# Minibinder substitutions against the Weissella ceti bacteriocin immunity protein

The target is the bacteriocin immunity protein from Weissella ceti.

Target sequence: MKTEDVLTLIQESALGLDTKQYPNLAQIFITFYAEKDKNIQGALARLNYALGQYQWDNQFKGPDFISKIRLSIKQVQNVRHGVGMSAAMLPIWFGH

Starting binder sequence: MSEEEREDFELNLENMVDLINEFKKKNPELGKRLPSIAYKYYKKNIAEKYKNDSLDEKTIVFLIRLYEGIKAVVRGGEKALKELEKEVA

Structure prediction before any mutation:
Amino acid sequence: MKTEDVLTLIQESALGLDTKQYPNLAQIFITFYAEKDKNIQGALARLNYALGQYQWDNQFKGPDFISKIRLSIKQVQNVRHGVGMSAAMLPIWFGH
Amino acid sequence: MSEEEREDFELNLENMVDLINEFKKKNPELGKRLPSIAYKYYKKNIAEKYKNDSLDEKTIVFLIRLYEGIKAVVRGGEKALKELEKEVA
């Protein structure tokens, strides 16, 4: 998947959004579009973060496109994953 | 709290979002219950400290327990979900 495909998915999702039902998602998209032309990689990372926070704050309810957009961003951004949190990792995690 | 520690915390929150969303696709019945339980755990033990930028070691332990609980549900289904549910009761 290329960055252009991710942008197409974002645009289709934003255009289909009922902004009266989902004003917080609408604001997240507005912020993304305000930033994307200056720094597309930073804008995508912040969009991914904001959508994740939206899910935690809204009980993982909301439009299905949220998870699709987040997955698509991960595929084009080489996002670091796989640090498993455990009690054995606490000293490393706290920055000793 | 250092910026690096906050970034690691946030990365683990993001990883849990992805894990929950994938689980909802694979197991629609339990996938309706896991998000509500994970949200209650997060709200009770994590959200305020995170939102107020006041993370401490206890909150980090709560995050670790939540992440391990979600992974256990992915592996063990309803039995593991009931165990996680007891922790938020």
């Amino acid at each position: 998947m290329k960055t252009e495909d991710v942008l197409t998915l974002i645009q289709e999702s934003a255009l289909g959004l009922d902004t009266k039902q989902y004003p917080n998602l609408a604001q997240i998209f507005i912020t993304f579009y305000a930033e994307k032309d200056k720094n597309i990689q930073g804008a995508l990372a912040r969009l991914n973060y904001a959508l994740g926070q939206y899910q935690w704050d809204n009980q993982f309810k909301g439009p299905d496109f949220i998870s699709k957009i987040r997955l698509s961003i991960k595929q084009v951004q080489n996002v670091r994953h796989g640090v498993g949190m455990s009690a054995a990792m606490l000293p490393i995690w706290f920055g000793h | 709290m250092s910026e690096e520690e906050r970034e690691d915390f946030e990365l683990n929150l993001e990883n849990m979002v992805d894990l929950i969303n994938e689980f909802k696709k694979k197991n629609p019945e339990l996938g309706k219950r896991l998000p509500s339980i994970a949200y209650k755990y997060y709200k009770k033990n994590i959200a305020e400290k995170y939102k107020n930028d006041s993370l401490d070691e206890k909150t980090i332990v709560f995050l670790i327990r939540l992440y391990e609980g979600i992974k256990a549900v992915v592996r063990g289904g309803e039995k593991a979900l009931k165990e996680l549910e007891k922790e938020v009761a």

All structures and binding outcomes here are computed predictions, and none has been measured experimentally.

## Step 1: Y42G and K51L

Making Y42G and K51L together in helix 2 gives a far poorer predicted binder. In the parent sequence, the best design so far, Tyr42 lies against target Trp56, while Lys51 hydrogen-bonds to target Gln53 and forms a salt bridge with target Asp57. Glycine removes the ring and leucine the charge, and the variant cannot be placed reliably. Either loss could be responsible, and both substitutions are dropped.

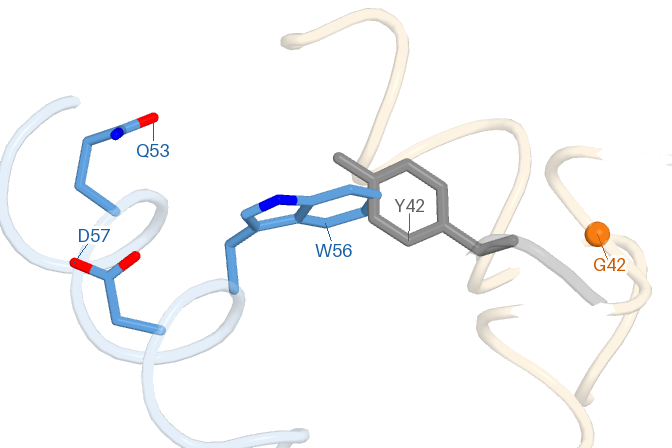
Y42G near target Gln53, Trp56 and Asp57, with the old side chain gray, the new residue orange and the target's residues blue. In every panel, a dashed line is a polar contact in that particular model; a bond that most other predictions lack is treated as absent in the text.

## Step 2: F9W

With F9W, predicted binding is much weaker. Phe9, in binder helix 1, rests on target Trp93, but the tryptophan variant has no dependable binding mode. The larger ring may not fit the available space, and phenylalanine stays.

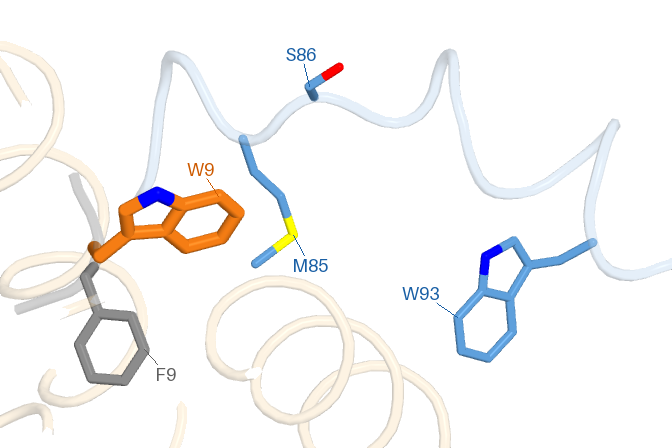
F9W with target Met85, Ser86 and Trp93.

## Step 3: I20M

The I20M variant is a far poorer predicted binder than the parent sequence. Ile20 in binder helix 1 meets the ring of Phe60 in a target loop. Methionine is also hydrophobic, yet the docking becomes uncertain, which suggests that isoleucine's compact, branched shape matters. Isoleucine is retained.

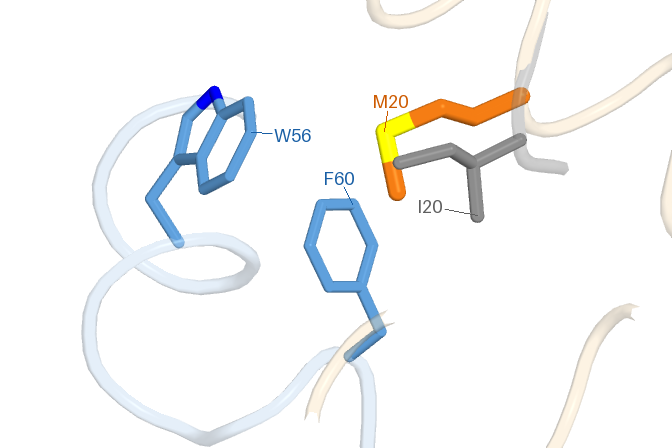
I20M, overlaid on the parent's pose, beside target Trp56 and Phe60.

## Step 4: F9H and L66Y

Combining F9H with L66Y makes predicted binding much weaker. The parent's Phe9 contacts target Trp93, and its Leu66, in helix 3, contacts target Trp56. Both substitutions bring polar groups to nonpolar contacts, and tyrosine adds bulk. No convincing complex emerges, so their effects cannot be separated, and neither is kept.

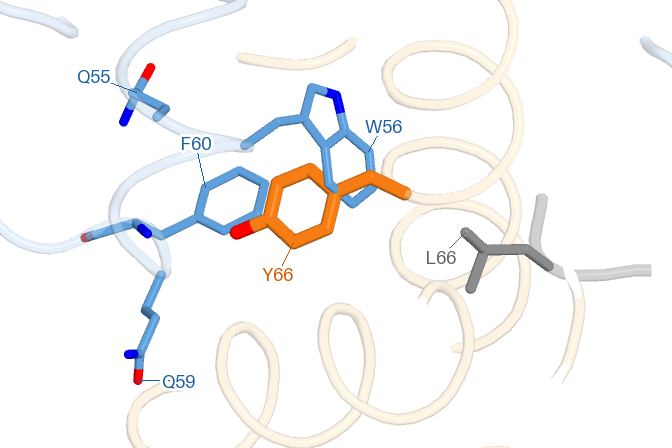
L66Y, superimposed on the parent's pose, with target Gln55, Trp56, Gln59 and Phe60.

## Step 5: K24Y

K24Y produces a far poorer predicted binder and is discarded. Lys24 in binder helix 1 only grazes target Phe60, yet with tyrosine the binder's placement becomes unreliable. That marginal contact does not explain so large an effect.

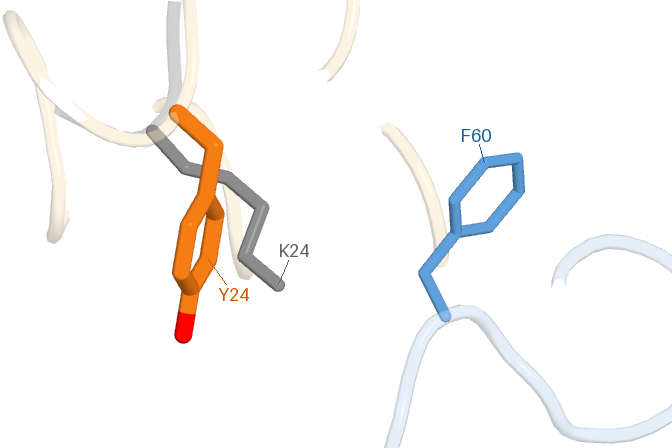
K24Y, laid onto the parent's pose, near target Phe60.

## Step 6: F9Y

Predicted binding is much weaker with F9Y. The substitution adds just a hydroxyl to the binder ring that meets target Trp93, but leaves no trustworthy pose. Together with the tryptophan and histidine variants, this suggests a preference for a wholly nonpolar ring of phenylalanine's size. The binder keeps Phe9.

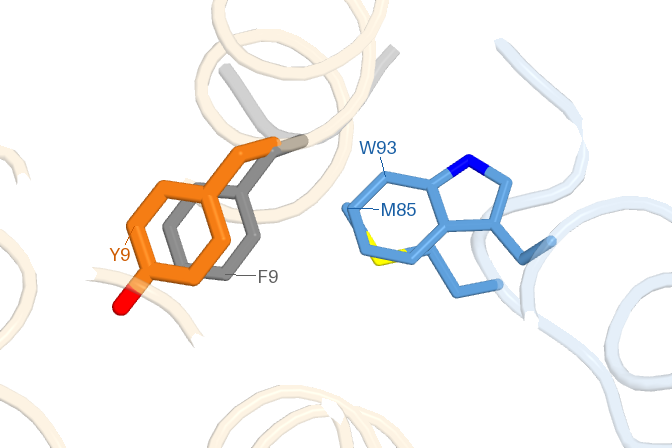
F9Y alongside target Met85 and Trp93.

## Step 7: Y42T

Y42T on its own yields a far poorer predicted binder. Threonine is probably too short to replace the tyrosine ring against target Trp56, and the complex is left ill defined. Binder Lys51 is intact here, so changing position 42 is enough to do the damage. The parent sequence stands.

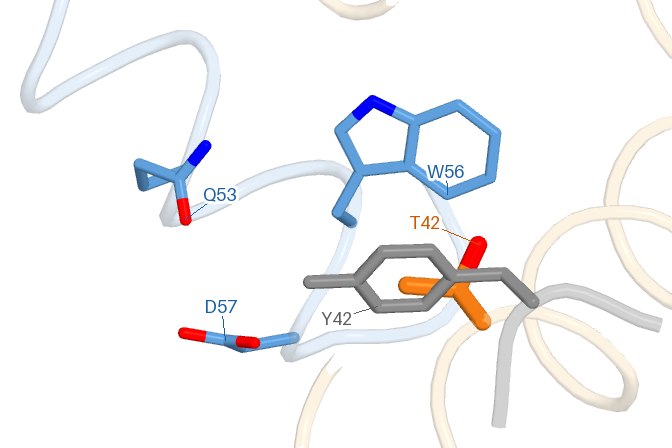
Y42T, overlaid on the parent's pose, with target Gln53, Trp56 and Asp57.

## Step 8: V17A and P35Q

When V17A accompanies P35Q, predicted binding is much weaker. Val17 in binder helix 1 nestles among target Gly52, Gln55, Trp56, Phe60 and Arg70, while Pro35 in binder helix 2 touches target Phe60. Alanine plausibly leaves a hollow in the middle of the interface, although this step does not isolate it. The variant has no reliable pose and is set aside.

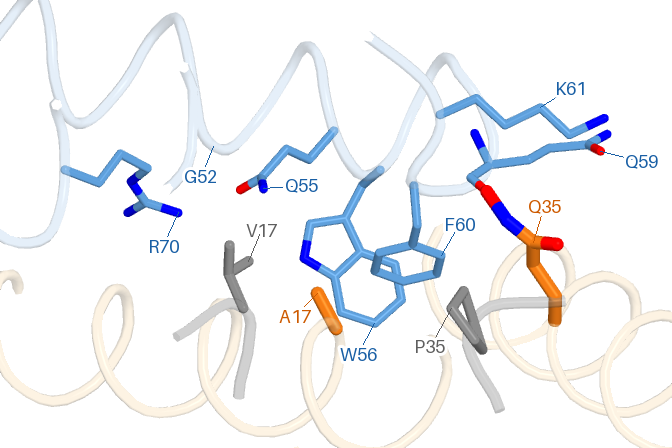
V17A and P35Q with target residues including Gly52, Trp56, Phe60 and Arg70.

## Step 9: E57A and V61A

The pair E57A and V61A makes a far poorer predicted binder. In binder helix 3, Glu57 leans on target Phe94 and Val61 brushes target Leu90. Trimming both may remove surface that supports this target helix, though the variant's placement is too uncertain to tell. Neither alanine is carried forward.

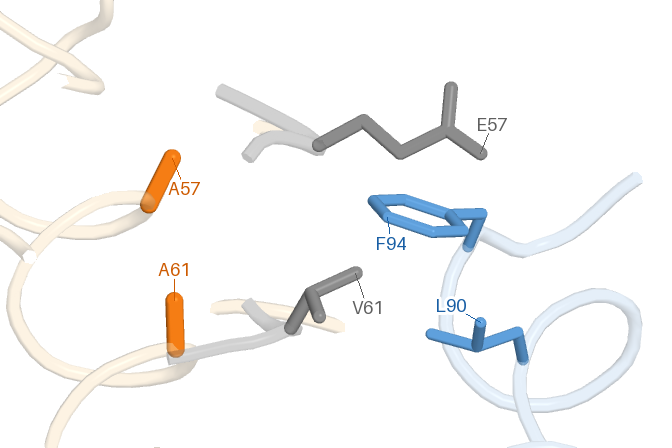
E57A and V61A, superimposed on the parent's pose, near target Leu90 and Phe94.

## Step 10: D18Y

With D18Y, predicted binding is weaker, though by less than in the preceding steps. Asp18 in binder helix 1 forms salt bridges with target Arg70 and Lys74. Neutral tyrosine cannot balance those positive charges, a likely reason why no firm pose is found. Aspartate stays.

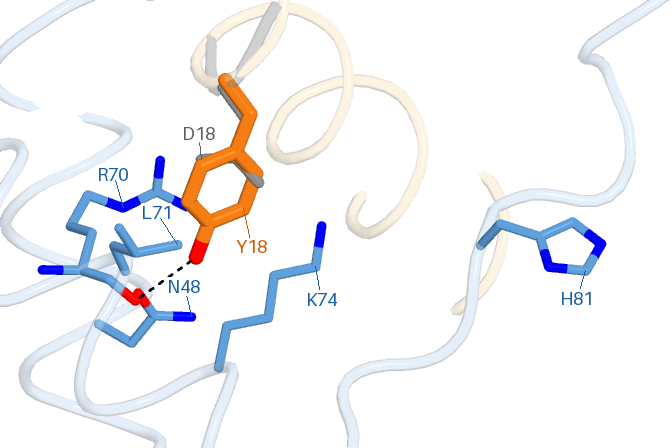
D18Y with target Asn48, Arg70, Leu71, Lys74 and His81.

## Step 11: Y42F

Y42F gives a far poorer predicted binder and is rejected. Phenylalanine keeps a ring that could meet target Trp56, yet its docking is unreliable, as with glycine and threonine. The whole tyrosine seems to matter, although the parent's contacts do not explain the need for its hydroxyl.

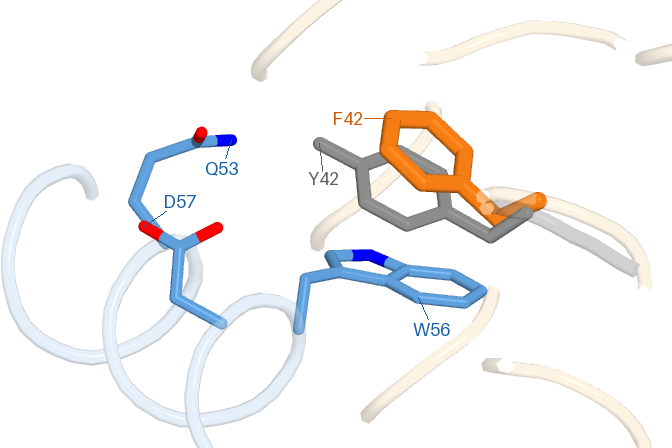
Y42F, laid onto the parent's pose, beside target Gln53, Trp56 and Asp57.

## Step 12: D8V and K25E

With D8V and K25E, both in helix 1, predicted binding is stronger. Binder Val8 lies against target Trp93 as aspartate did, and binder Glu5 now joins it there. The binder's Lys25 had only skimmed target Ser67, and Glu25 makes no lasting contact. Removing a charge beside the tryptophan ring may help, but neither substitution is tested alone. Both enter the parent sequence.

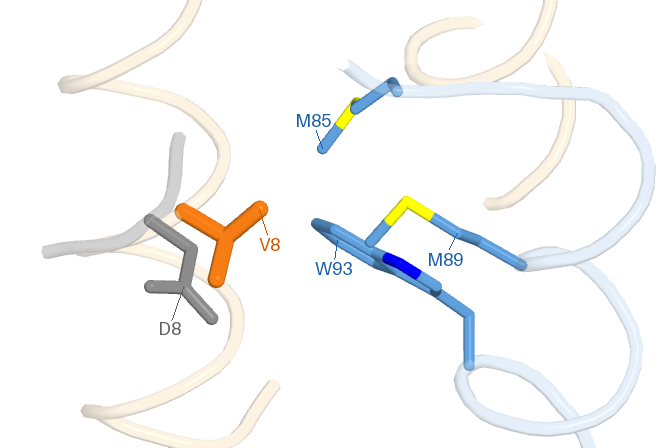
D8V with target Met85, Met89 and Trp93.

## Step 13: V8Q

The V8Q variant is a better predicted binder and becomes the parent sequence. Gln8 keeps the contact with target Trp93 and also reaches target Met85. An uncharged side chain longer than aspartate or valine may be better able to span this surface.

Other contacts shift too. Binder Leu11 now meets target Gly84, binder Asn15 hydrogen-bonds to the backbone of target Gly82, and binder Ile60 reaches target Met85. In exchange, binder Glu14 loses a hydrogen bond to target Gln53, and binder Leu63 and Tyr67 leave target Met85 and Gly84, respectively.

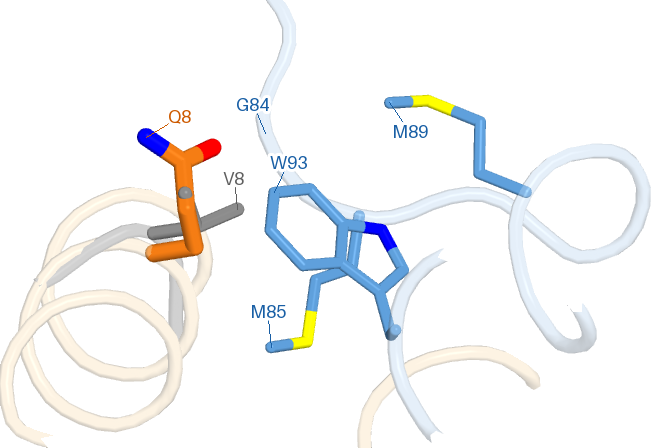
V8Q with target Gly84, Met85, Met89 and Trp93.

## Step 14: L13I and I20S

L13I together with I20S leaves predicted binding much weaker. In binder helix 1, Leu13 sits against target Trp56 and hydrogen-bonds to it through the backbone, while Ile20 covers target Phe60. Isoleucine's branching near the backbone may disturb the first fit, and small, polar serine probably gives up the second. The variant lacks a credible pose, and both substitutions are dropped.

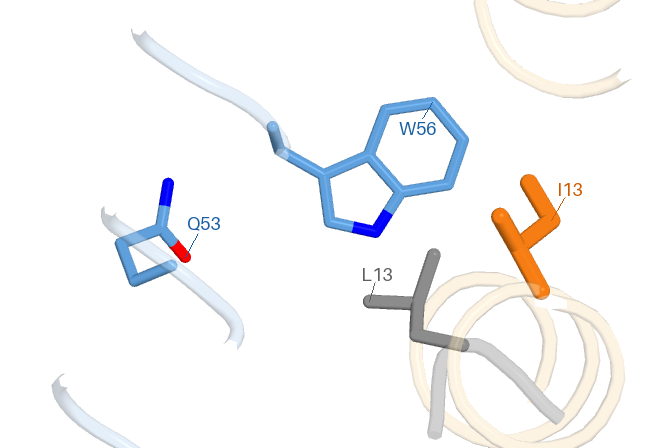
L13I beside target Gln53 and Trp56.

## Step 15: E4I and Y50N

Introducing E4I and Y50N gives a poorer predicted binder, so neither is kept. Binder position 4, in helix 1, has no persistent target contact before or after. Tyr50 in binder helix 2 hydrogen-bonds to target Tyr49 and lies along target Gln53, whereas the shorter asparagine hardly reaches Gln53. The salt bridge from binder Lys51 to target Asp57 also disappears. These losses point toward Y50N without proving it responsible.

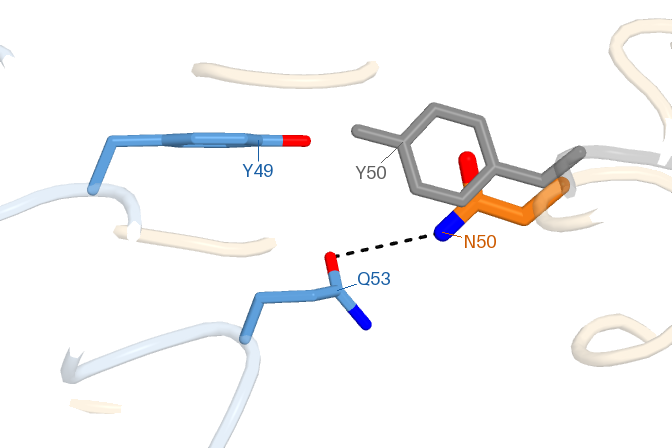
Y50N with target Tyr49 and Gln53.

## Step 16: R65K

R65K leaves predicted binding essentially unchanged. Neither side chain at this helix 3 position engages the target consistently, and the positive charge is conserved. The parent sequence keeps Arg65.

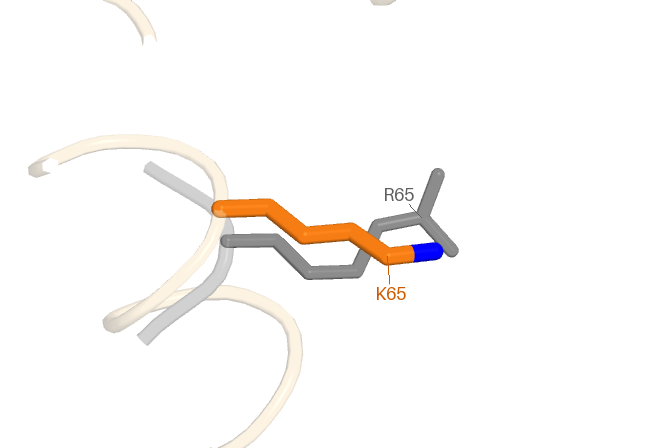
R65K, with no target residue close enough to draw.

## Step 17: P35Q and L63V

Predicted binding is stronger with P35Q and L63V, and both join the parent sequence. Binder Gln35 rests on target Phe60 as proline did. In binder helix 3, Leu63 had no stable contact, and Val63 lightly touches target Met85. Binder Glu68 newly settles against target Ala87 and hydrogen-bonds to its backbone, perhaps because helix 3 shifts slightly.

Neither substitution can be credited alone. However, P35Q is tolerated here, which makes V17A the likelier cause of the loss in step 8.

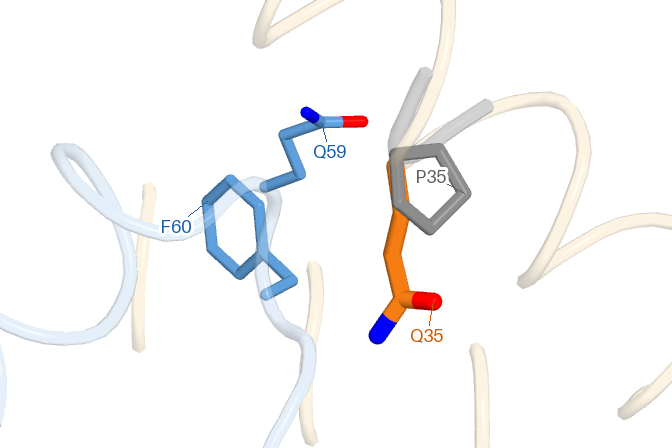
P35Q next to target Gln59 and Phe60.

## Step 18: R65K

Applied to the new parent sequence, R65K gives about the same predicted binding. Binder position 65 still has no sustained target contact. Binder Val61 loses its contact with target Phe94 at no evident cost, and the substitution is not adopted.

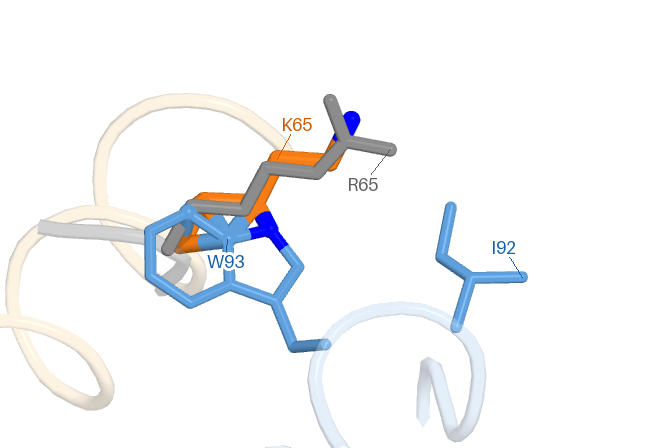
R65K with target Ile92 and Trp93.

## The final design

The best design is that of step 17. It carries D8Q, K25E, P35Q and L63V relative to the start and is a far better predicted binder, with a confidently modelled interface.

Final binder sequence: MSEEEREQFELNLENMVDLINEFKEKNPELGKRLQSIAYKYYKKNIAEKYKNDSLDEKTIVFVIRLYEGIKAVVRGGEKALKELEKEVA

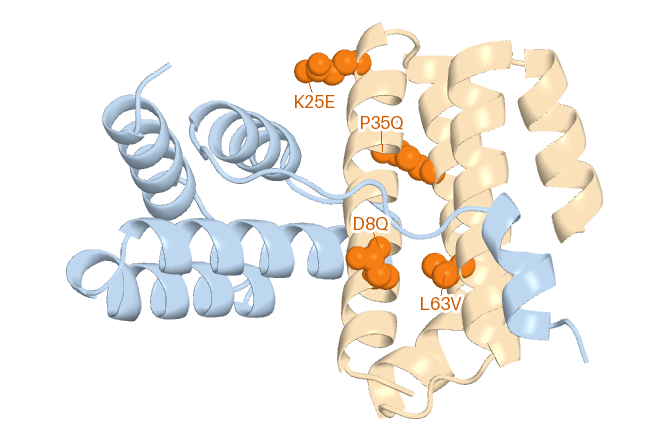
The whole final complex, with the target pale blue, the binder pale orange and side chains that differ from the start as orange spheres.

## What this target wants from a binder

The predictions favor closely fitted hydrophobic side chains around target Trp56 and Phe60, supplied by binder Leu13, Met16, Val17, Ile20, Tyr39, Tyr42 and Leu66. Beside these, they favor complementary polar groups: an acid at binder position 18 for target Arg70 and Lys74, and probably tyrosine at 50 for target Tyr49 and lysine at 51 for target Gln53 and Asp57.

Around target Met85, the preferred binder residues are glutamine at 8 and phenylalanine at 9, with Ile60 and Ile64 adding nonpolar surface. Binder Asn12, Asn15, Tyr67 and Glu68 hydrogen-bond to the target backbone in the stretch from Gly82 to Ala87.

The predictions disfavor even the conservative replacements tried at binder Phe9, Ile20 and Tyr42, as well as tyrosine at 18 or 24. Shrinking binder Val17, Tyr50 or the Glu57 and Val61 pair also looks best avoided, although that evidence comes from combined substitutions.